# Nanobody substitutions against a clostridial transglutaminase-like protein

The starting design was a 124-residue nanobody directed at a transglutaminase-like superfamily protein from Clostridia, possibly a single domain of it. All structures and binding changes here were computed, and none was measured.

Target sequence: MSLGRYFYRYTYLGKQEIRLAVGENGDRAVVYVQCDDPHQAVIQHRQTEDRLYDIVAEGAYMSEREKALFFYEWVYSQVEYDTELKRKTVYEAVMEGRSVCWGHVSAYLMLCRMVGMDCEQVYGGGHAWNRVWIDGGWKHCDITWDKSTGLGRW

Starting nanobody: QVQLVESGGGLVQAGGSLRLSCAASGRTDDILRMGWFRQAPGKEREFVAAIRWFGGSTYYADSVKGRFTISRDNAKNTVYLQMNSLKPEDTAVYYCAARVLDITSSSITLEIYWGQGTQVTVSS

The predicted pose of the binder on its target:
């Protein structure tokens, strides 16, 4: 399995470190991403953070385990899968409500990290998902895969 | 695992009302939402209504919107389906379902648990 490249639509400092867990072999990659429009990326990032802070605040009383489930449900229910296969960014997921796997993964990642939980993106076979550290171990979760196997939008 | 037990089905005249109940037991801590599906003879099982555990948002199939109301008892892991203005077309076996995030040693997985169903018959 080869390492894939990952994109997102924001940096505000010209450089941003992204940590990835890649495939079942446990390799991690650090990818630096340059943004074509850094001013817009900063604006979009701040808007995304502001929106996600509301969700974090709603869950403030929850345990780590409850937060992991709550964030999963929020991303699952509030972000539609983009059947046009164009919308990849966390801004599009959070602020516009639609993305492919990358936007879902990035939204879940940001929510977890905002509350100090360890969470990573995982990539394999042209697909991205998350793993999150809870109950003493890494737990893989794959929101967009679960959507494809669920009974509609319920 | 999660067990779901439906009750409240029966025979009712068109225009009447019924209230279905579904009680969840077992490992209920990780329920994300509960809902109702129905299956008429010779047809596929179809979505009726659901309620999210966090936030309490409700969702309805177009065919029942305005007539059916889903609600929950926060203390009892129980959901209700109030069915008003019933039509013969609502005749079906009604199934309770729960979407649960099971946390295993290696994953968080989305599972669906089903009840055994309760018969609703609406006569002319």

The nanobody's CDR1 and CDR2 lay along the target helix carrying Arg65, Leu69 and Glu73, while CDR3 made backbone hydrogen bonds with the target strand at Lys139 and His140. The target's terminal Trp154 nestled among framework and CDR side chains.

Each variant was compared with the reference, the best design up to that point. Numbering is sequential along each chain, without an antibody scheme.

## CDR3 and the target strand

S106L replaced a binder serine that shared a backbone hydrogen bond with target His140. The variant was predicted to bind more weakly. It could not be placed reliably on the target, so the cause was uncertain.

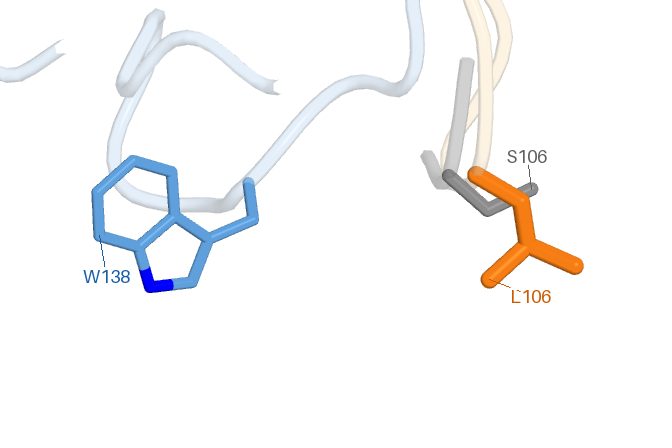
S106L beside target Trp138, with the old side chain gray, the new one orange and target residues blue. Only one of the repeated predictions is pictured each time, with dashes for its possible hydrogen bonds; the discussion ignores those that don't recur across predictions.

L101W and I108L came together. Binder Leu101 had rested against target Leu69 and Tyr72, while Ile108 touched target Lys139 and Cys141 and bonded through its backbone to His140. Predicted binding was reduced. No dependable pose emerged, and neither substitution could be singled out.

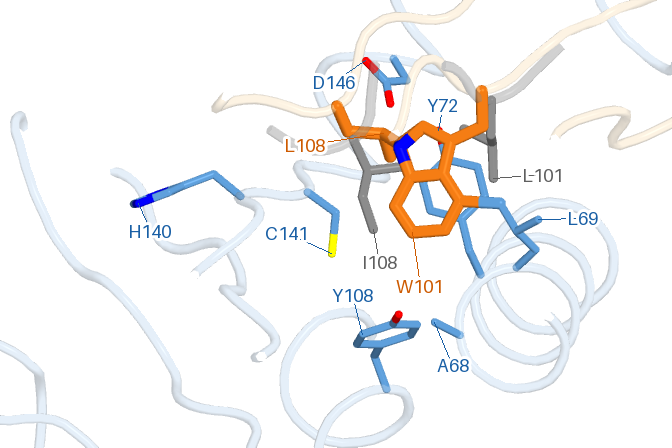
L101W and I108L among target Leu69, Tyr72, His140 and Cys141.

The next variant paired L101W with A50M, at a CDR2 alanine touching target Trp154. Predicted binding was essentially unchanged. Met50 kept that contact and Trp101 additionally reached target Ala68, but hydrogen bonds to target Trp154 and Ser77 disappeared elsewhere. Gains and losses may have cancelled, and the starting design remained the reference.

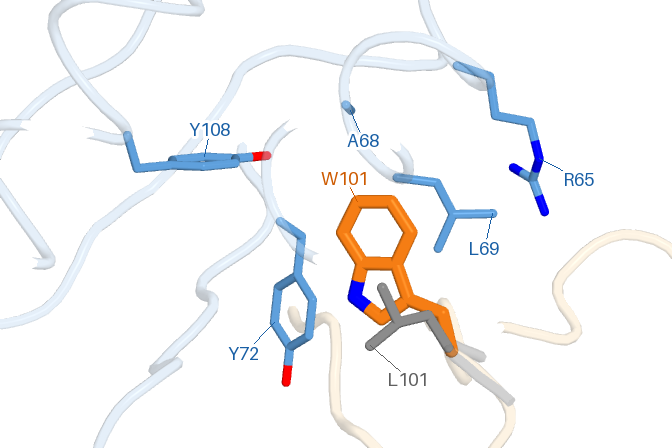
L101W near target Ala68, Leu69 and Tyr72.

I108L alone changed the isoleucine beside target Lys139 and Cys141. Predicted affinity rose, and this became the reference. Leucine kept the same partners, while a backbone bond to Lys139 shifted from binder Thr104 to Ile103. Branching farther from the backbone may have let the loop settle better. The contacts did not explain the earlier result with L101W.

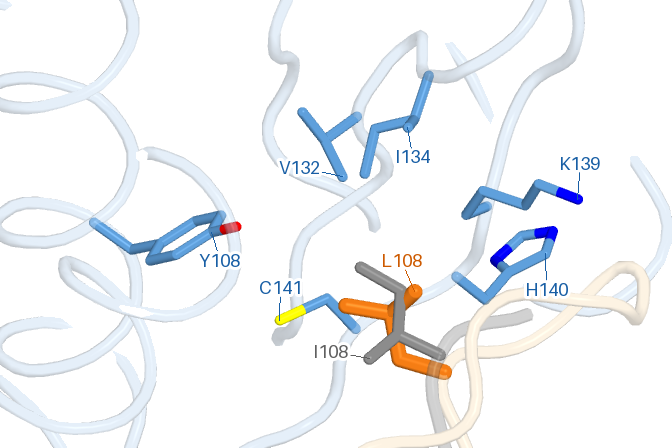
I108L beside target Lys139, His140 and Cys141.

L108Q put an amide where that leucine met target Lys139 and Cys141. The variant was predicted to bind far more weakly, with no trustworthy pose. Since isoleucine and leucine both fitted, the site probably favored a hydrocarbon side chain over one needing hydrogen-bond partners.

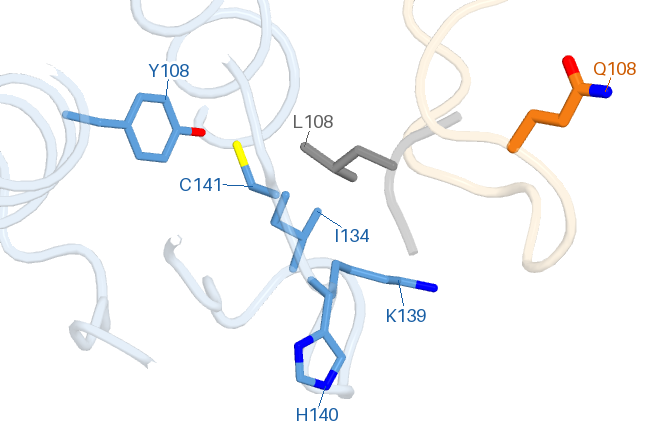
L108Q overlaid on the earlier design's pose, near target Lys139, His140 and Cys141.

## The helix face and CDR3 contacts

R52I and I112V were combined. Binder Arg52, initially salt-bridged to target Glu73, only grazed it and its neighbors in the current reference; Ile112 contacted target Leu151 and Trp154. The pair was predicted to bind more tightly and was carried forward. Ile52 lay against Glu73, Val112 kept both partners, and binder Leu110 gained target Tyr72. Replacing a flexible, underused arginine may have helped, but neither substitution was isolated.

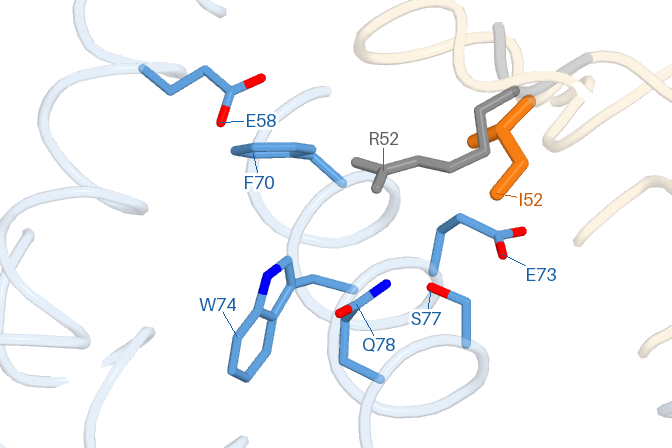
R52I near target Phe70, Glu73, Trp74 and Ser77.

S106N revisited the binder serine whose backbone paired with target His140. Predicted binding stayed about level, and the reference was retained. Asparagine preserved the backbone bond. Taken with S106L, this suggested a preference for small, polar side chains here.

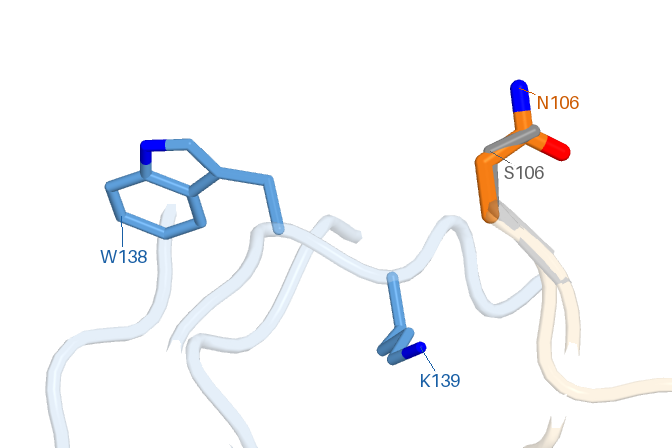
S106N beside target Trp138 and Lys139.

L32I and F54L altered binder residues facing the helix. Leu32 had touched target Leu69, Tyr72 and Glu73, and Phe54 had covered Met62, Glu66, Leu69 and Phe70. Predicted affinity fell. Ile32 lost Glu73, while Leu54 kept its partners with a smaller side chain. Binder Arg99 gained a salt bridge to Glu73, but binder Leu110 and Val112 lost aromatic contacts. Looser packing was a plausible cause, attributable to either substitution or both.

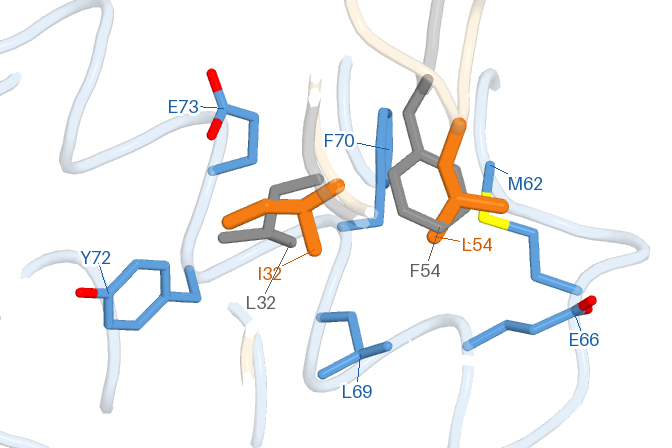
L32I and F54L along target Met62, Leu69, Phe70, Tyr72 and Glu73.

L32S and L101I changed the binder leucines that shared target Leu69 and Tyr72. Predicted binding was sharply reduced. Ser32 hydrogen-bonded to target Glu73 but abandoned Leu69 and Tyr72, which Ile101 still touched, and binder Phe47 lost target Trp154. The new polar bond probably could not repay the lost hydrophobic cover, although the substitutions were not separated.

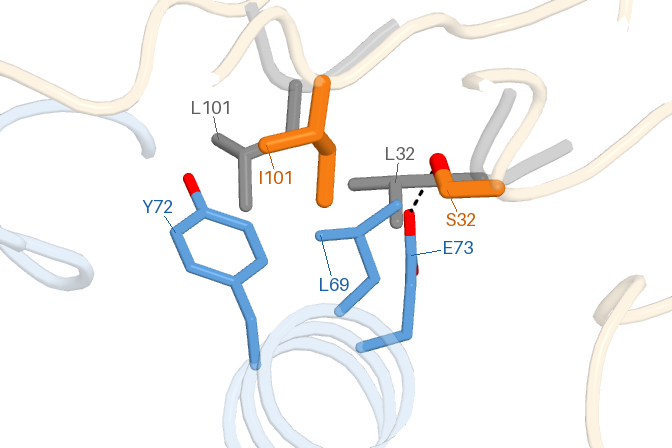
L32S and L101I facing target Leu69, Tyr72 and Glu73.

W53R replaced a CDR2 tryptophan that had no consistent contact with the target. Predicted binding improved, making this the reference. Arg53 formed a salt bridge with target Glu66. Exchanging an idle aromatic ring for a complementary charge likely outweighed the packing lost nearby.

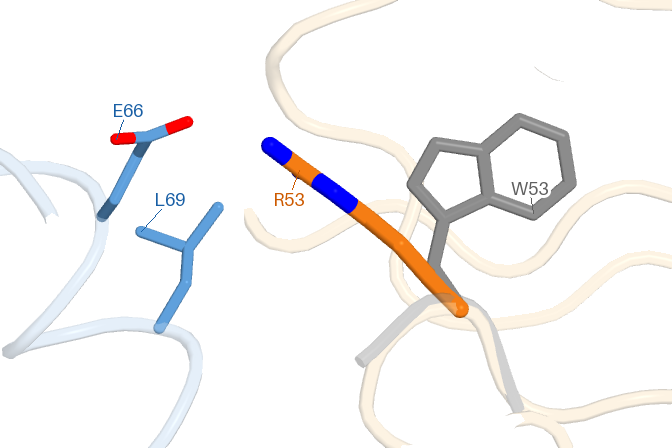
W53R near target Glu66 and Leu69.

## The terminal tryptophan and the helix rim

R99I replaced a CDR3 arginine that lay against target Tyr76 and Trp154 and hydrogen-bonded to the backbone of Leu151 and Trp154. The substitution was expected to hurt binding. Ile99 retained only the Trp154 packing, probably because it lacked both arginine's reach and its hydrogen-bond donors.

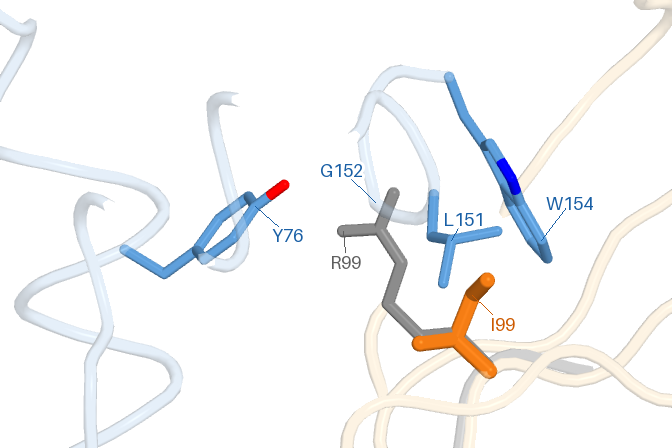
R99I among target Tyr76, Leu151, Gly152 and Trp154.

F54Y added a hydroxyl to the binder ring covering target Met62, Leu69 and Phe70. Predicted affinity dropped. Tyrosine kept those contacts, but binder Arg53 lost its bridge to Glu66, and Arg33 its bond to Trp154. Accommodating a polar group on this greasy patch may have displaced the loops.

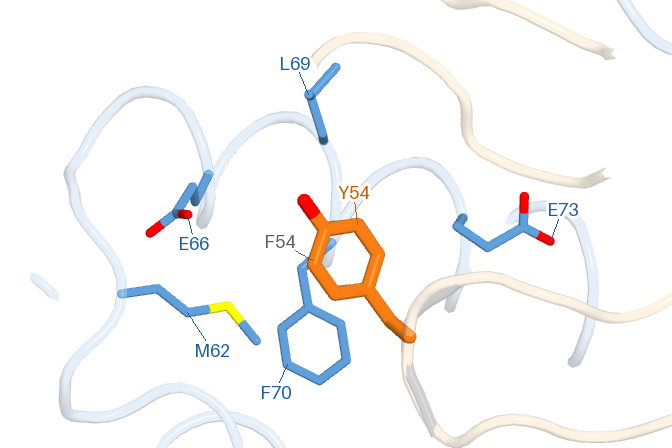
F54Y against target Met62, Glu66, Leu69 and Phe70.

I103R introduced a charge where the binder's isoleucine touched target Arg65 and made a backbone bond to Lys139. Predicted binding was greatly reduced. Repulsion from those positive residues was a reasonable guess, though the pose was too uncertain to confirm it.

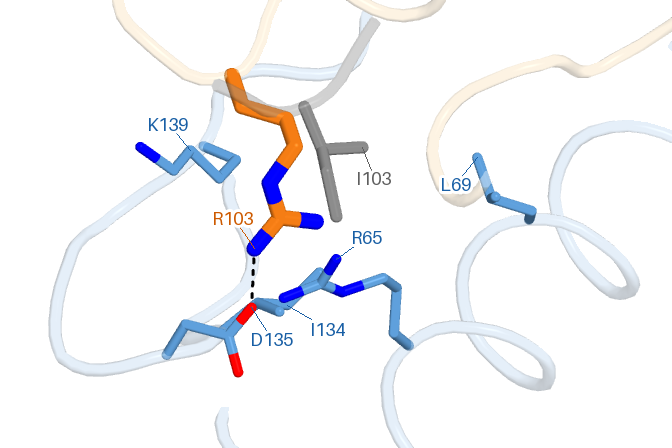
I103R near target Arg65, Ile134 and Lys139.

R33Y was combined with A98I. Binder Arg33 had formed a salt bridge with target Glu73 and both stacked against and hydrogen-bonded to Trp154, which Ala98 merely brushed. Predicted affinity fell steeply, and no reliable arrangement was found. Losing the arginine's network, crowding at position 98, or both could have been responsible.

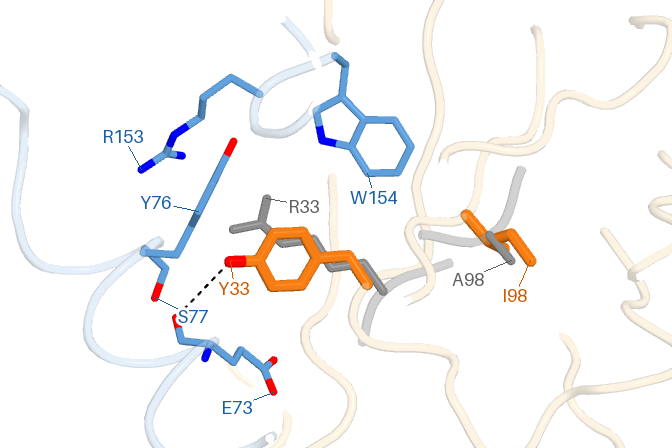
R33Y and A98I near target Glu73, Tyr76 and Trp154.

## CDR1 at the edge of the helix

D29N neutralized a binder aspartate that had only marginal contact with target Leu69. Predicted binding was much the same, so the reference stood. Asparagine remained equally peripheral, suggesting that this charge mattered little.

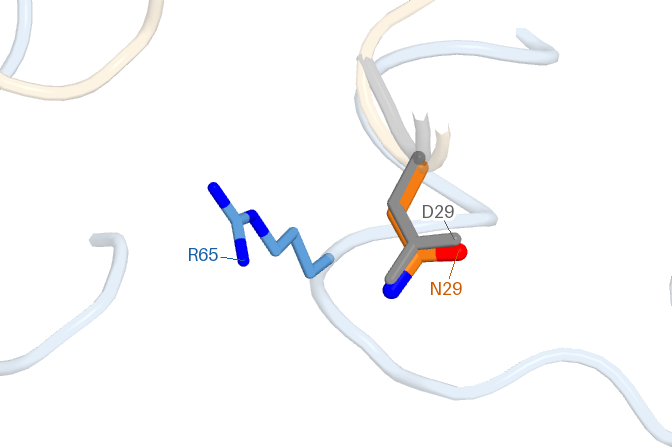
D29N near target Arg65.

D30A removed a binder carboxylate that formed a salt bridge with target Arg65. The variant was predicted to bind more tightly and became the reference. Ala30 only skimmed target Leu69, so the contacts did not explain the gain. The bridge may have repaid too little of the cost of stripping water from its charges.

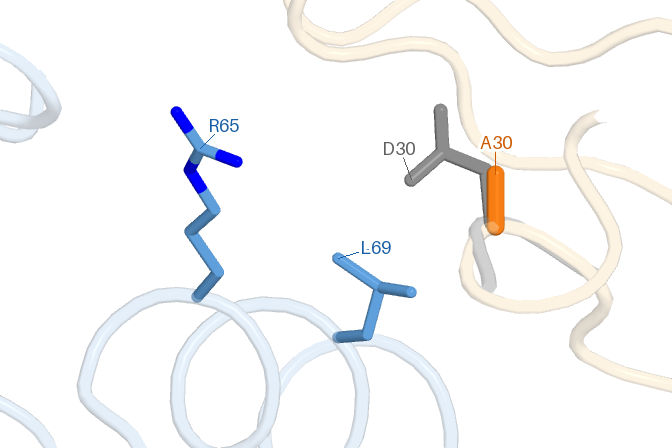
D30A near target Arg65 and Leu69.

## The resulting complex

The best design carried D30A, R52I, W53R, I108L and I112V. It was predicted to bind far more tightly than the starting nanobody, with a confidently modelled interface.

Final nanobody: QVQLVESGGGLVQAGGSLRLSCAASGRTDAILRMGWFRQAPGKEREFVAAIIRFGGSTYYADSVKGRFTISRDNAKNTVYLQMNSLKPEDTAVYYCAARVLDITSSSLTLEVYWGQGTQVTVSS

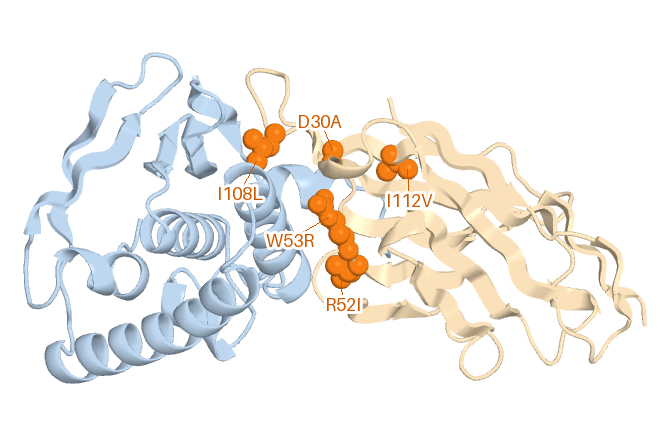
The whole final complex, with the target pale blue, the binder pale orange and side chains that differ from the start as orange spheres.

## What this target wants from a binder

On the helix, the predictions favored hydrophobic cover: binder Leu32 and Leu101 over target Leu69 and Tyr72, and Phe54 over Met62, Leu69 and Phe70. They favored arginines with specific partners, namely binder Arg53 facing Glu66, Arg33 linking Glu73 to Trp154, and Arg99 reaching Tyr76 and Trp154. Binder Phe37, Phe47, Ala50, Ala97 and Val112 completed the pocket for target Trp154. The gain with Val112 and Ile52 was seen only as a pair.

Along the target strand, the predictions favored CDR3 backbone pairing with Lys139 and His140, leucine at binder position 108, and a small polar residue at 106. At position 30, alanine was preferred despite the lost salt bridge. They argued against positive charge at 103, glutamine at 108, leucine at 106, a hydroxyl on the ring at 54 and isoleucine at 99. Variants that replaced Leu32 or Arg33 also had weaker predicted binding, though always alongside another substitution.